The target is an ArsR family transcriptional regulator from the Terrabacteria group.

Target sequence: MTNFKCSLDILNECIPVFEMLKDRQRQQILVHLTEKGPLTVNEIVELSDLSRPAISHHLKLLLQSDLVTFNKIGTQRIYRAVLQPSILKLQELVDSLQRDL

Starting nanobody, numbered sequentially along the chain: EVQLVESGGGLVQPGGSLRLSCAASGSTSNITVMAWYRQAPGKGRELVAGIIGLGTLVYADSVKGRFTISRDNAKNTLYLQMNSLRPEDTAVYYCAFIALTMVSPEPYEYWGQGTLVTVSS

Backbone model:
Amino acid sequence: MTNFKCSLDILNECIPVFEMLKDRQRQQILVHLTEKGPLTVNEIVELSDLSRPAISHHLKLLLQSDLVTFNKIGTQRIYRAVLQPSILKLQELVDSLQRDL
Amino acid sequence: EVQLVESGGGLVQPGGSLRLSCAASGSTSNITVMAWYRQAPGKGRELVAGIIGLGTLVYADSVKGRFTISRDNAKNTLYLQMNSLRPEDTAVYYCAFIALTMVSPEPYEYWGQGTLVTVSS
């Protein structure tokens, strides 16, 4: 398999996922959401050493990268991790690289 | 699969009280939102009260201090205690259980049939 351009395209699609996952604070947020299920912003703040504005900033970045989503219940946002699409993309990259090597 | 059956609605005078019950059957292990909504004639459905996340309670401003949401895990039942009822509380009240999962951005929503509450002198 010599389709280097296809593997490069897939890698470029994964870069936003890597950018989000390299940050330790975003890693901890995702761990809480996977272990405890959906959480409000205040519940995430209570589990963390970060301020509410810092948590909200990280949640915004994770939301923009489709690693989390939320539902609005009254005035509260309840966030959850949605990791399956990113996992599938990463698996696609691994599969493509294995074919090229 | 969750099935929800509401009860406890009825006609009551202003200042009176009612207790709504929502009996759930089926597995609720992945339910993360349990809530009461209401819909007055000609209006959209609105949140009244909810239990979300790790147990955070949410109330609409219009019912704060008058309504109390609670649940009995042993009976798999959600309650809404409604005190100091006002004519503007007249609506069909719906119980909702919502599953928010990691595998899909789309929630699974389970709704009861509704129970009518009429507050009238």

All complex structures here are predictions, and every effect on binding is computed from them rather than measured.

## Variant 1: T32F

The edit T32F, in the binder's CDR1, is predicted to improve binding. The threonine rests against the target's loop residue P38, and phenylalanine keeps that contact while extending to G37. A broad aromatic ring probably covers this proline-containing loop better than a short polar side chain. T32F is carried forward.

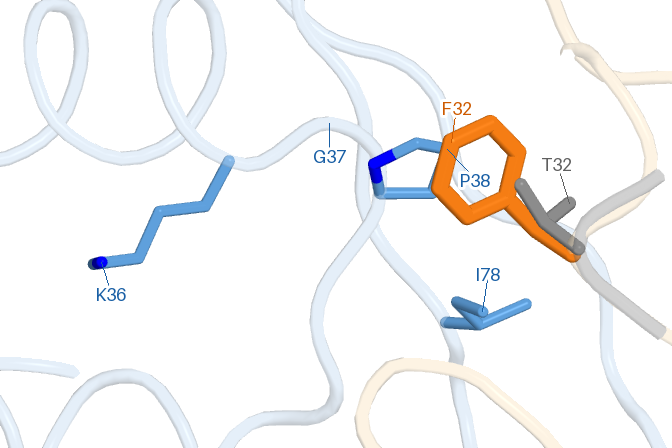
T32F beside target K36, G37, P38 and I78, with the old side chain gray, the new one orange and target residues blue. Here and below, any dashes link polar atoms that lie close in one sampled model; the discussion ignores those that don't recur across predictions.

## Variant 2: T101V, P105Q, P107Y

With T101V, P105Q and P107Y in CDR3, the variant ranks about level with the best design so far. Binder positions 101 and 105 both lose their backbone hydrogen bonds to target R80. Meanwhile, Y107 lies against target N71 and hydrogen-bonds to it, where proline only grazed the surface. Gains and losses may cancel, and none of the edits is kept.

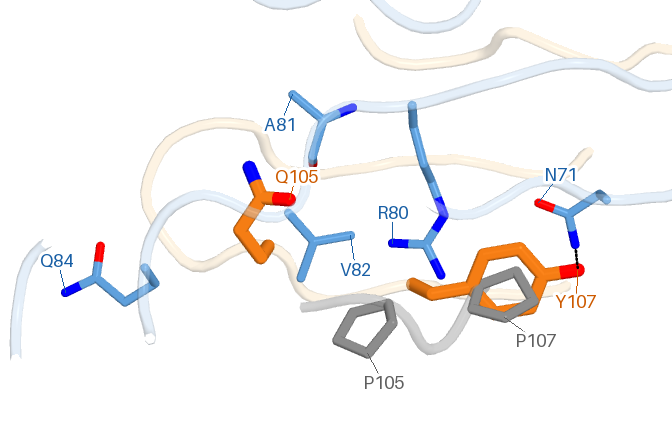
P105Q and P107Y near target N71, R80, A81, V82 and Q84, with the old binder overlaid on the new pose.

## Variant 3: G53N, T101Q, M102E

Predicted affinity falls with G53N in CDR2 plus T101Q and M102E in CDR3. The new N53 hydrogen-bonds to the target backbone at K36 and P38. However, Q101 and E102 make no lasting contact, giving up bonds to target R80 and L83, and binder I52 slips off target I73 and Q76. New hydrogen bonds evidently do not guarantee a better interface, though no single edit can be blamed.

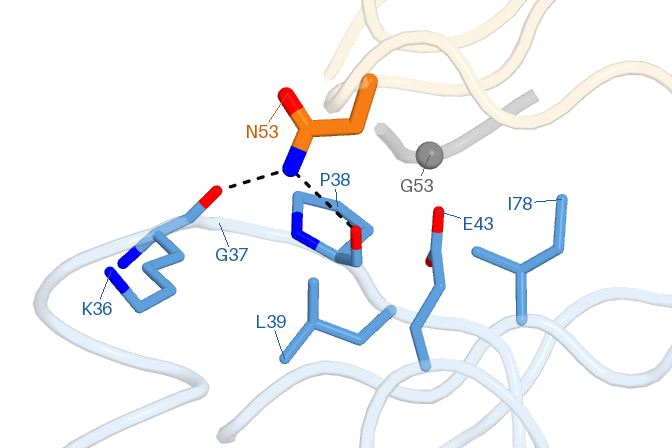
G53N among target K36, G37, P38, L39, E43 and I78.

## Variant 4: I52V

I52V in CDR2 leaves predicted affinity essentially unchanged. Isoleucine touches target T40, I73 and Q76, while the shorter valine keeps I73 and picks up I78. Both side chains are branched and nonpolar, which plausibly suits these isoleucines on the target's strands. I52 stays for now.

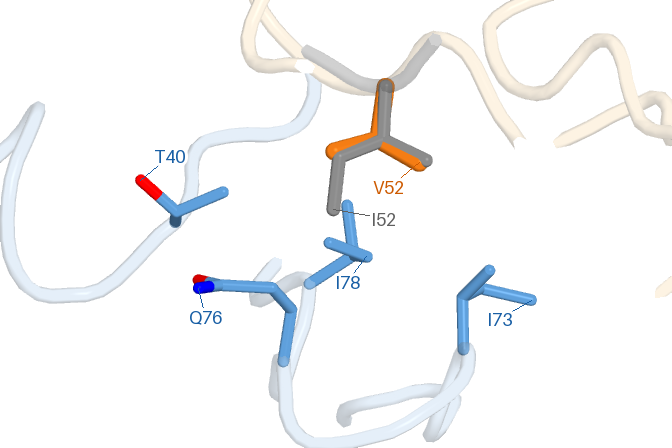
I52V with target T40, I73, Q76 and I78.

## Variant 5: F32Y, L54F, I98V

Combining F32Y, L54F and I98V, spread across the CDRs, scores far below the best design so far. The complex cannot be modelled reliably, so there are no new contacts to interpret. Beforehand, binder F32 sits on target G37 and P38, L54 meets L39 and E43, and I98 skims I73. The added hydroxyl or the bulkier residue at 54 might fit poorly, but the cause is unresolved.

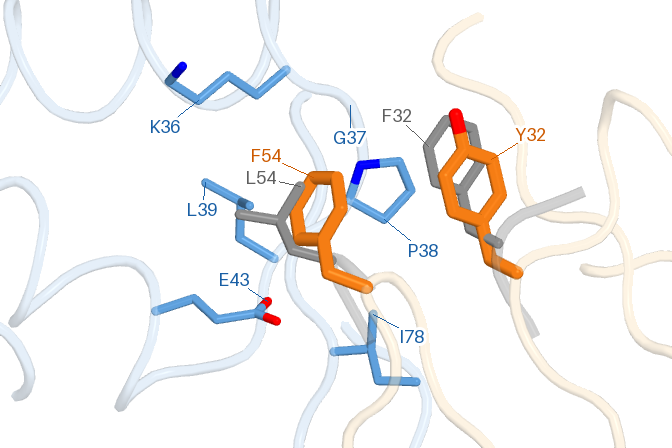
F32Y and L54F with target K36, G37, P38, L39, E43 and I78.

## Variant 6: V58P, V103L, P105T

V58P in CDR2, together with V103L and P105T in CDR3, is predicted to impair binding severely. The edited sites change little: P58 still meets target Q76, L103 stays peripheral, and T105 keeps the backbone bond to target R80. Yet binder I52 loses target T40, I73 and Q76. Proline, being rigid and lacking a backbone NH, may distort CDR2, although it is not tested alone.

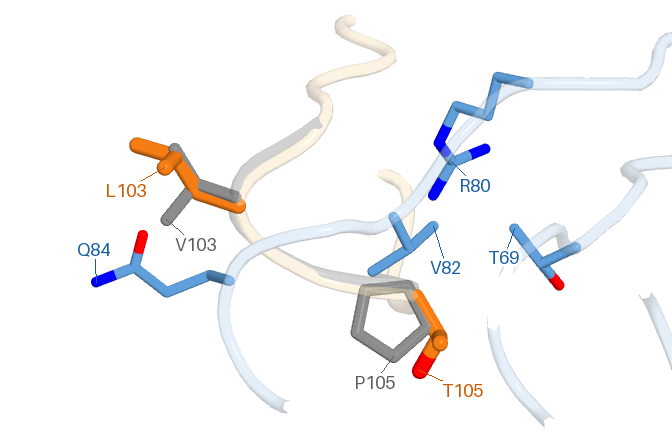
P105T and V103L near target T69, R80, V82 and Q84.

## Variant 7: T56I

On its own, T56I in CDR2 ranks far worse. Threonine nestles against target T40 and hydrogen-bonds to E43, on a target helix. Isoleucine is similarly branched but has no hydroxyl, and it only brushes those residues. This polar patch appears to need a hydrogen-bonding partner, so T56 remains.

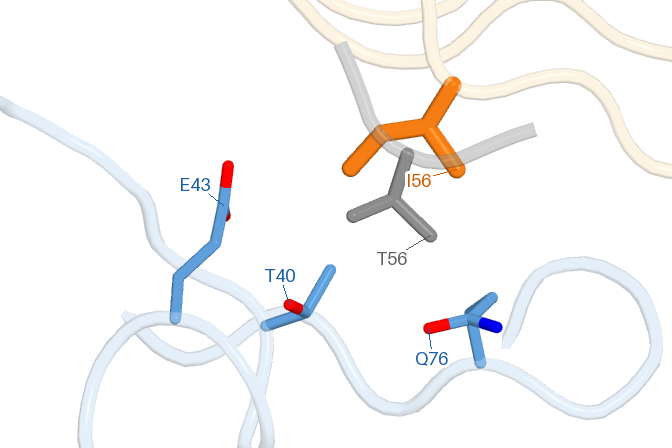
T56I beside target T40, E43 and Q76.

## Variant 8: M102G

Predicted affinity rises with M102G in CDR3. Methionine contacts target T34 and A81 and shares a backbone hydrogen bond with L83, whereas glycine has no persistent contact. Elsewhere, binder F32 trades target G37 for N71 and I78, and binder P107 settles against R80 as T101 loses its bond there.

The local losses cannot explain the gain. Glycine may let the loop relax so that the rest of the binder seats better. M102G joins T32F in the best design so far.

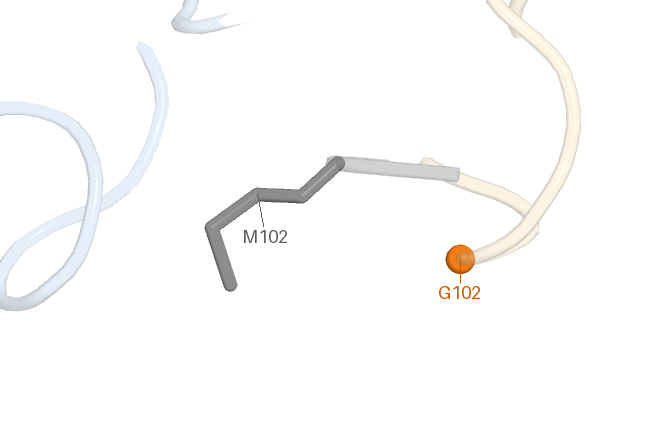
M102G, with the old binder overlaid on the new pose and no target residue close enough to draw.

## Variant 9: S29F

S29F in CDR1 makes no appreciable difference to predicted binding. Neither serine nor phenylalanine holds a contact with the target. An aromatic ring presumably offers little without a surface to cover, and the edit is dropped.

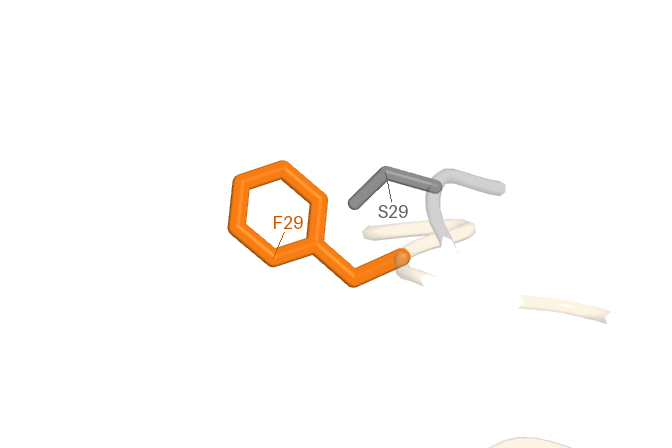
S29F, with no target residue near enough to be shown.

## Variant 10: T28I, I52V, G55N

T28I in CDR1, with I52V and G55N in CDR2, scores above the best design so far. Binder position 28 stays off the target, and V52 exchanges target T40 for I78 while retaining I73 and Q76. Where glycine only skimmed target E43, N55 forms a backbone hydrogen bond to it. Binder T56 also gains a hydrogen bond to target T40 and contact with Q76, although P105 loses its bond to R80.

A better-connected CDR2 is a plausible explanation. I52V was neutral in an earlier background, but this variant cannot apportion the credit. All three edits are carried forward.

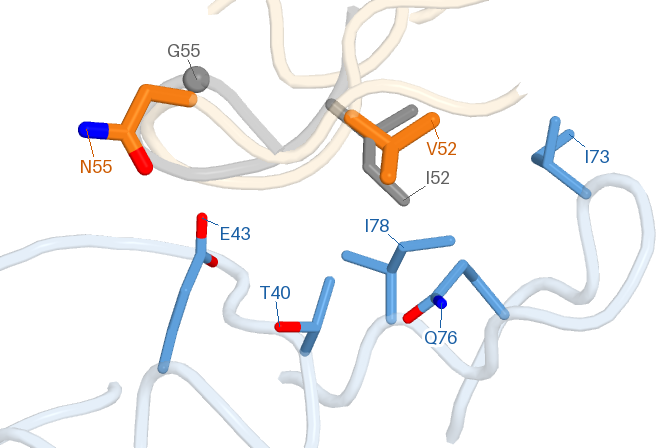
I52V and G55N with target T40, E43, I73, Q76 and I78.

## Variant 11: F32N, L54I, V103F

Predicted affinity falls steeply with F32N, L54I and V103F, again spread across the CDRs. Binder I54 preserves leucine's contacts with target L39 and E43, and F103 merely grazes target Q84. The conspicuous change is at binder position 32, where asparagine keeps target P38 but lets go of N71 and I78. That makes F32N a suspect, though the combination cannot establish it.

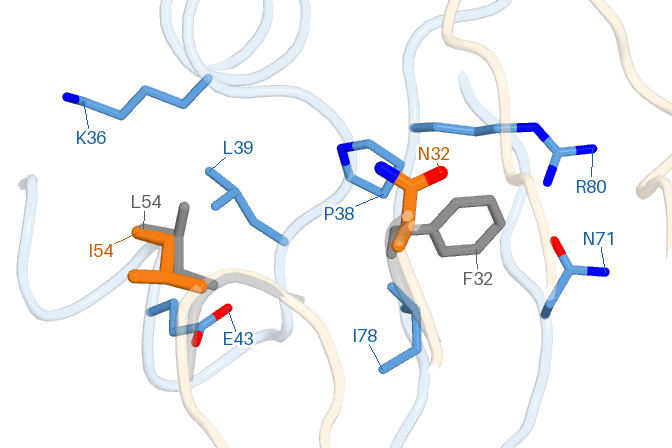
L54I and F32N with target K36, P38, L39, E43, N71, I78 and R80.

## Variant 12: F32N

F32N alone ranks far worse than the best design so far. N32 again reaches only target P38. As in the previous variant, binder T56 loses its hydrogen bond to target T40, and binder L100 shifts from R80 toward N71 and I78. This edit is therefore enough for a large predicted loss, probably because a small amide cannot span the surface the ring covered.

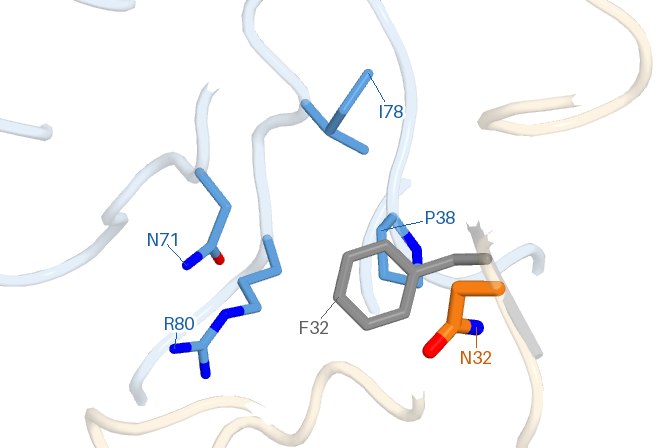
F32N with target P38, N71, I78 and R80.

## Variant 13: F32S

F32S is predicted to impair binding, plainly but less than F32N. Serine also holds only target P38, giving up N71 and I78. Binder T56 keeps its bond to target T40 this time, which may soften the loss. The result again suggests that a small polar residue leaves this site underfilled.

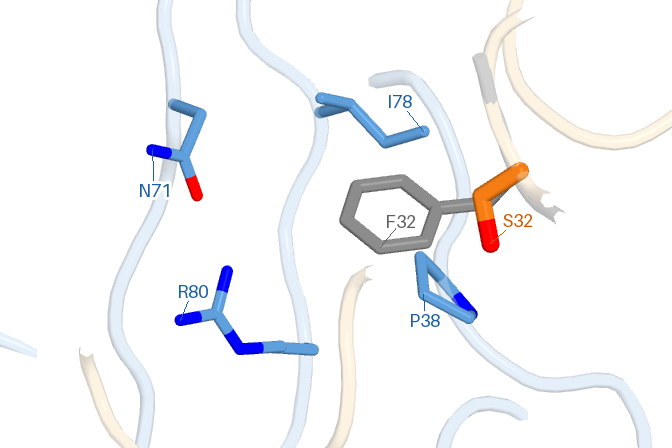
F32S with target P38, N71, I78 and R80.

## Variant 14: T56N

The variant carrying T56N scores far below the best design so far. By now, binder T56 hydrogen-bonds to target T40 and E43, with its backbone also bonding to E43. Asparagine stays against T40 but bonds to Q76 instead, and E43 is lost. Taken with T56I, this suggests that polarity is insufficient and that the placement of threonine's hydroxyl matters.

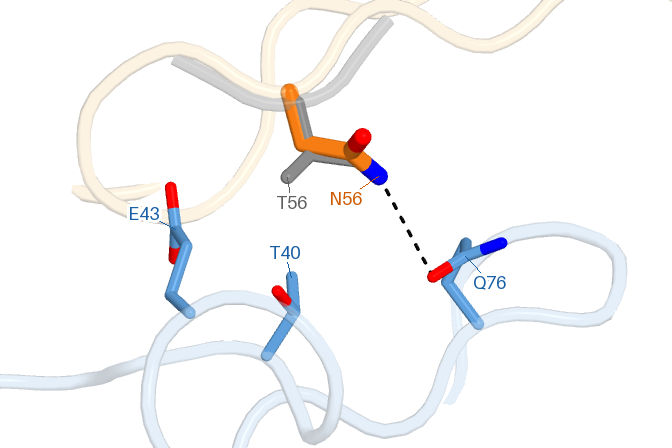
T56N beside target T40, E43 and Q76.

## Variant 15: V52T

With V52T, predicted affinity drops sharply. Valine touches target I73, Q76 and I78, while threonine retains only I73. Nearby, binder N55 and T56 lose their backbone bonds to target E43, and T56 loses its bond to T40. Threonine is almost the same shape as valine, so the likely problem is a hydroxyl in a nonpolar site that supports the rest of CDR2.

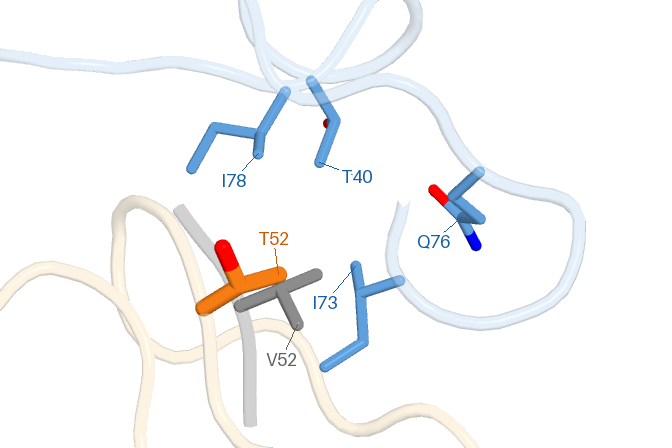
V52T with target T40, I73, Q76 and I78.

## Variant 16: F32L

F32L ranks far worse as well. Leucine keeps target P38, N71 and I78 and even adds I73, so its own contacts do not explain the outcome. Around it, binder L47 and V52 lose target I73, and L54 loses side-chain contact with E43. Hydrophobicity seems insufficient here, and the flat ring may be what positions the neighboring residues.

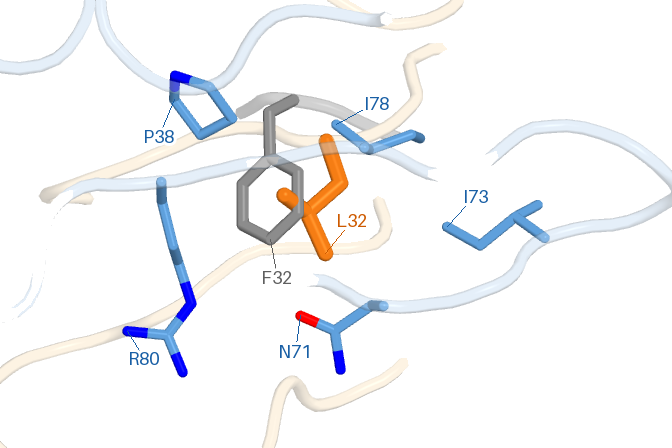
F32L with target P38, N71, I73, I78 and R80.

## Variant 17: V33H, L54A, P107I

V33H in CDR1, L54A in CDR2 and P107I in CDR3 are together predicted to impair binding greatly. H33 still meets target I73, but the binder's framework residue L47 no longer does. A54 keeps the backbone bond to target E43 while losing leucine's side-chain contacts with L39 and E43, and I107 loosens the contact with target R80. Any of these could contribute, and none is kept.

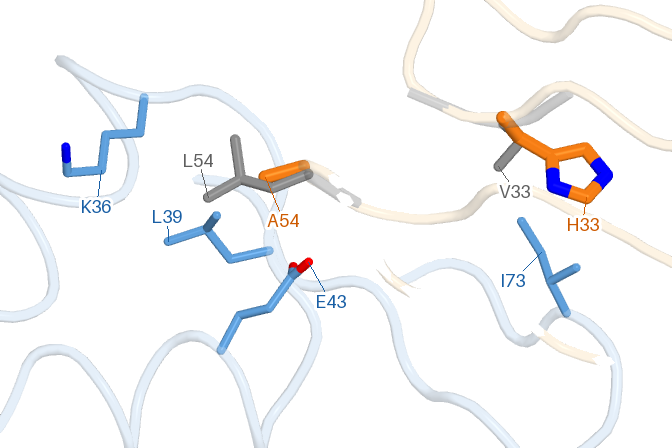
L54A and V33H with target K36, L39, E43 and I73.

## What the target wants

The best design overall is variant 10, carrying T28I, T32F, I52V, G55N and M102G. It ranks far better than the start, and its interface is predicted with confidence.

Final sequence: EVQLVESGGGLVQPGGSLRLSCAASGSISNIFVMAWYRQAPGKGRELVAGIVGLNTLVYADSVKGRFTISRDNAKNTLYLQMNSLRPEDTAVYYCAFIALTGVSPEPYEYWGQGTLVTVSS

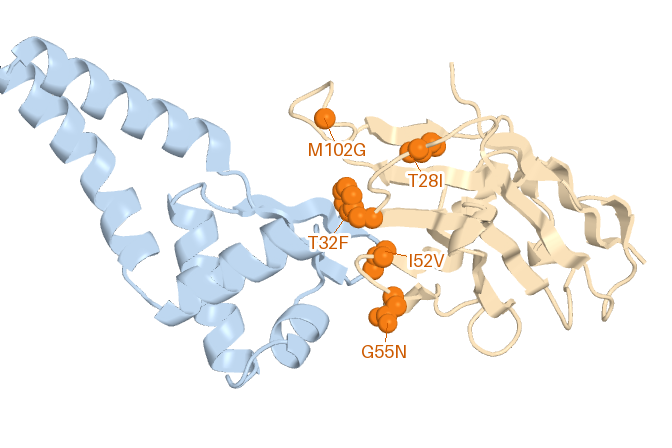
The final complex, with the target pale blue, the binder pale orange and side chains that differ from the start as orange spheres.

The predictions favor phenylalanine at binder position 32, bridging target P38, N71 and I78. Position 52 suits a branched nonpolar residue, valine or isoleucine, against target I73 and Q76. Position 56 favors threonine, bonding to target T40 and E43, while the backbones of binder L54, N55 and T56 also engage E43.

Binder V33 and L47 on target I73, L54 on L39, V58 on Q76, and L100 and P107 on R80 complete the interface, although their individual importance is untested. At binder position 102, glycine is favored over methionine despite making fewer contacts.

The predictions argue against small polar residues or leucine at 32, threonine's hydroxyl at 52, and isoleucine or asparagine at 56. Added bulk at 29, away from the target, brings no predicted benefit.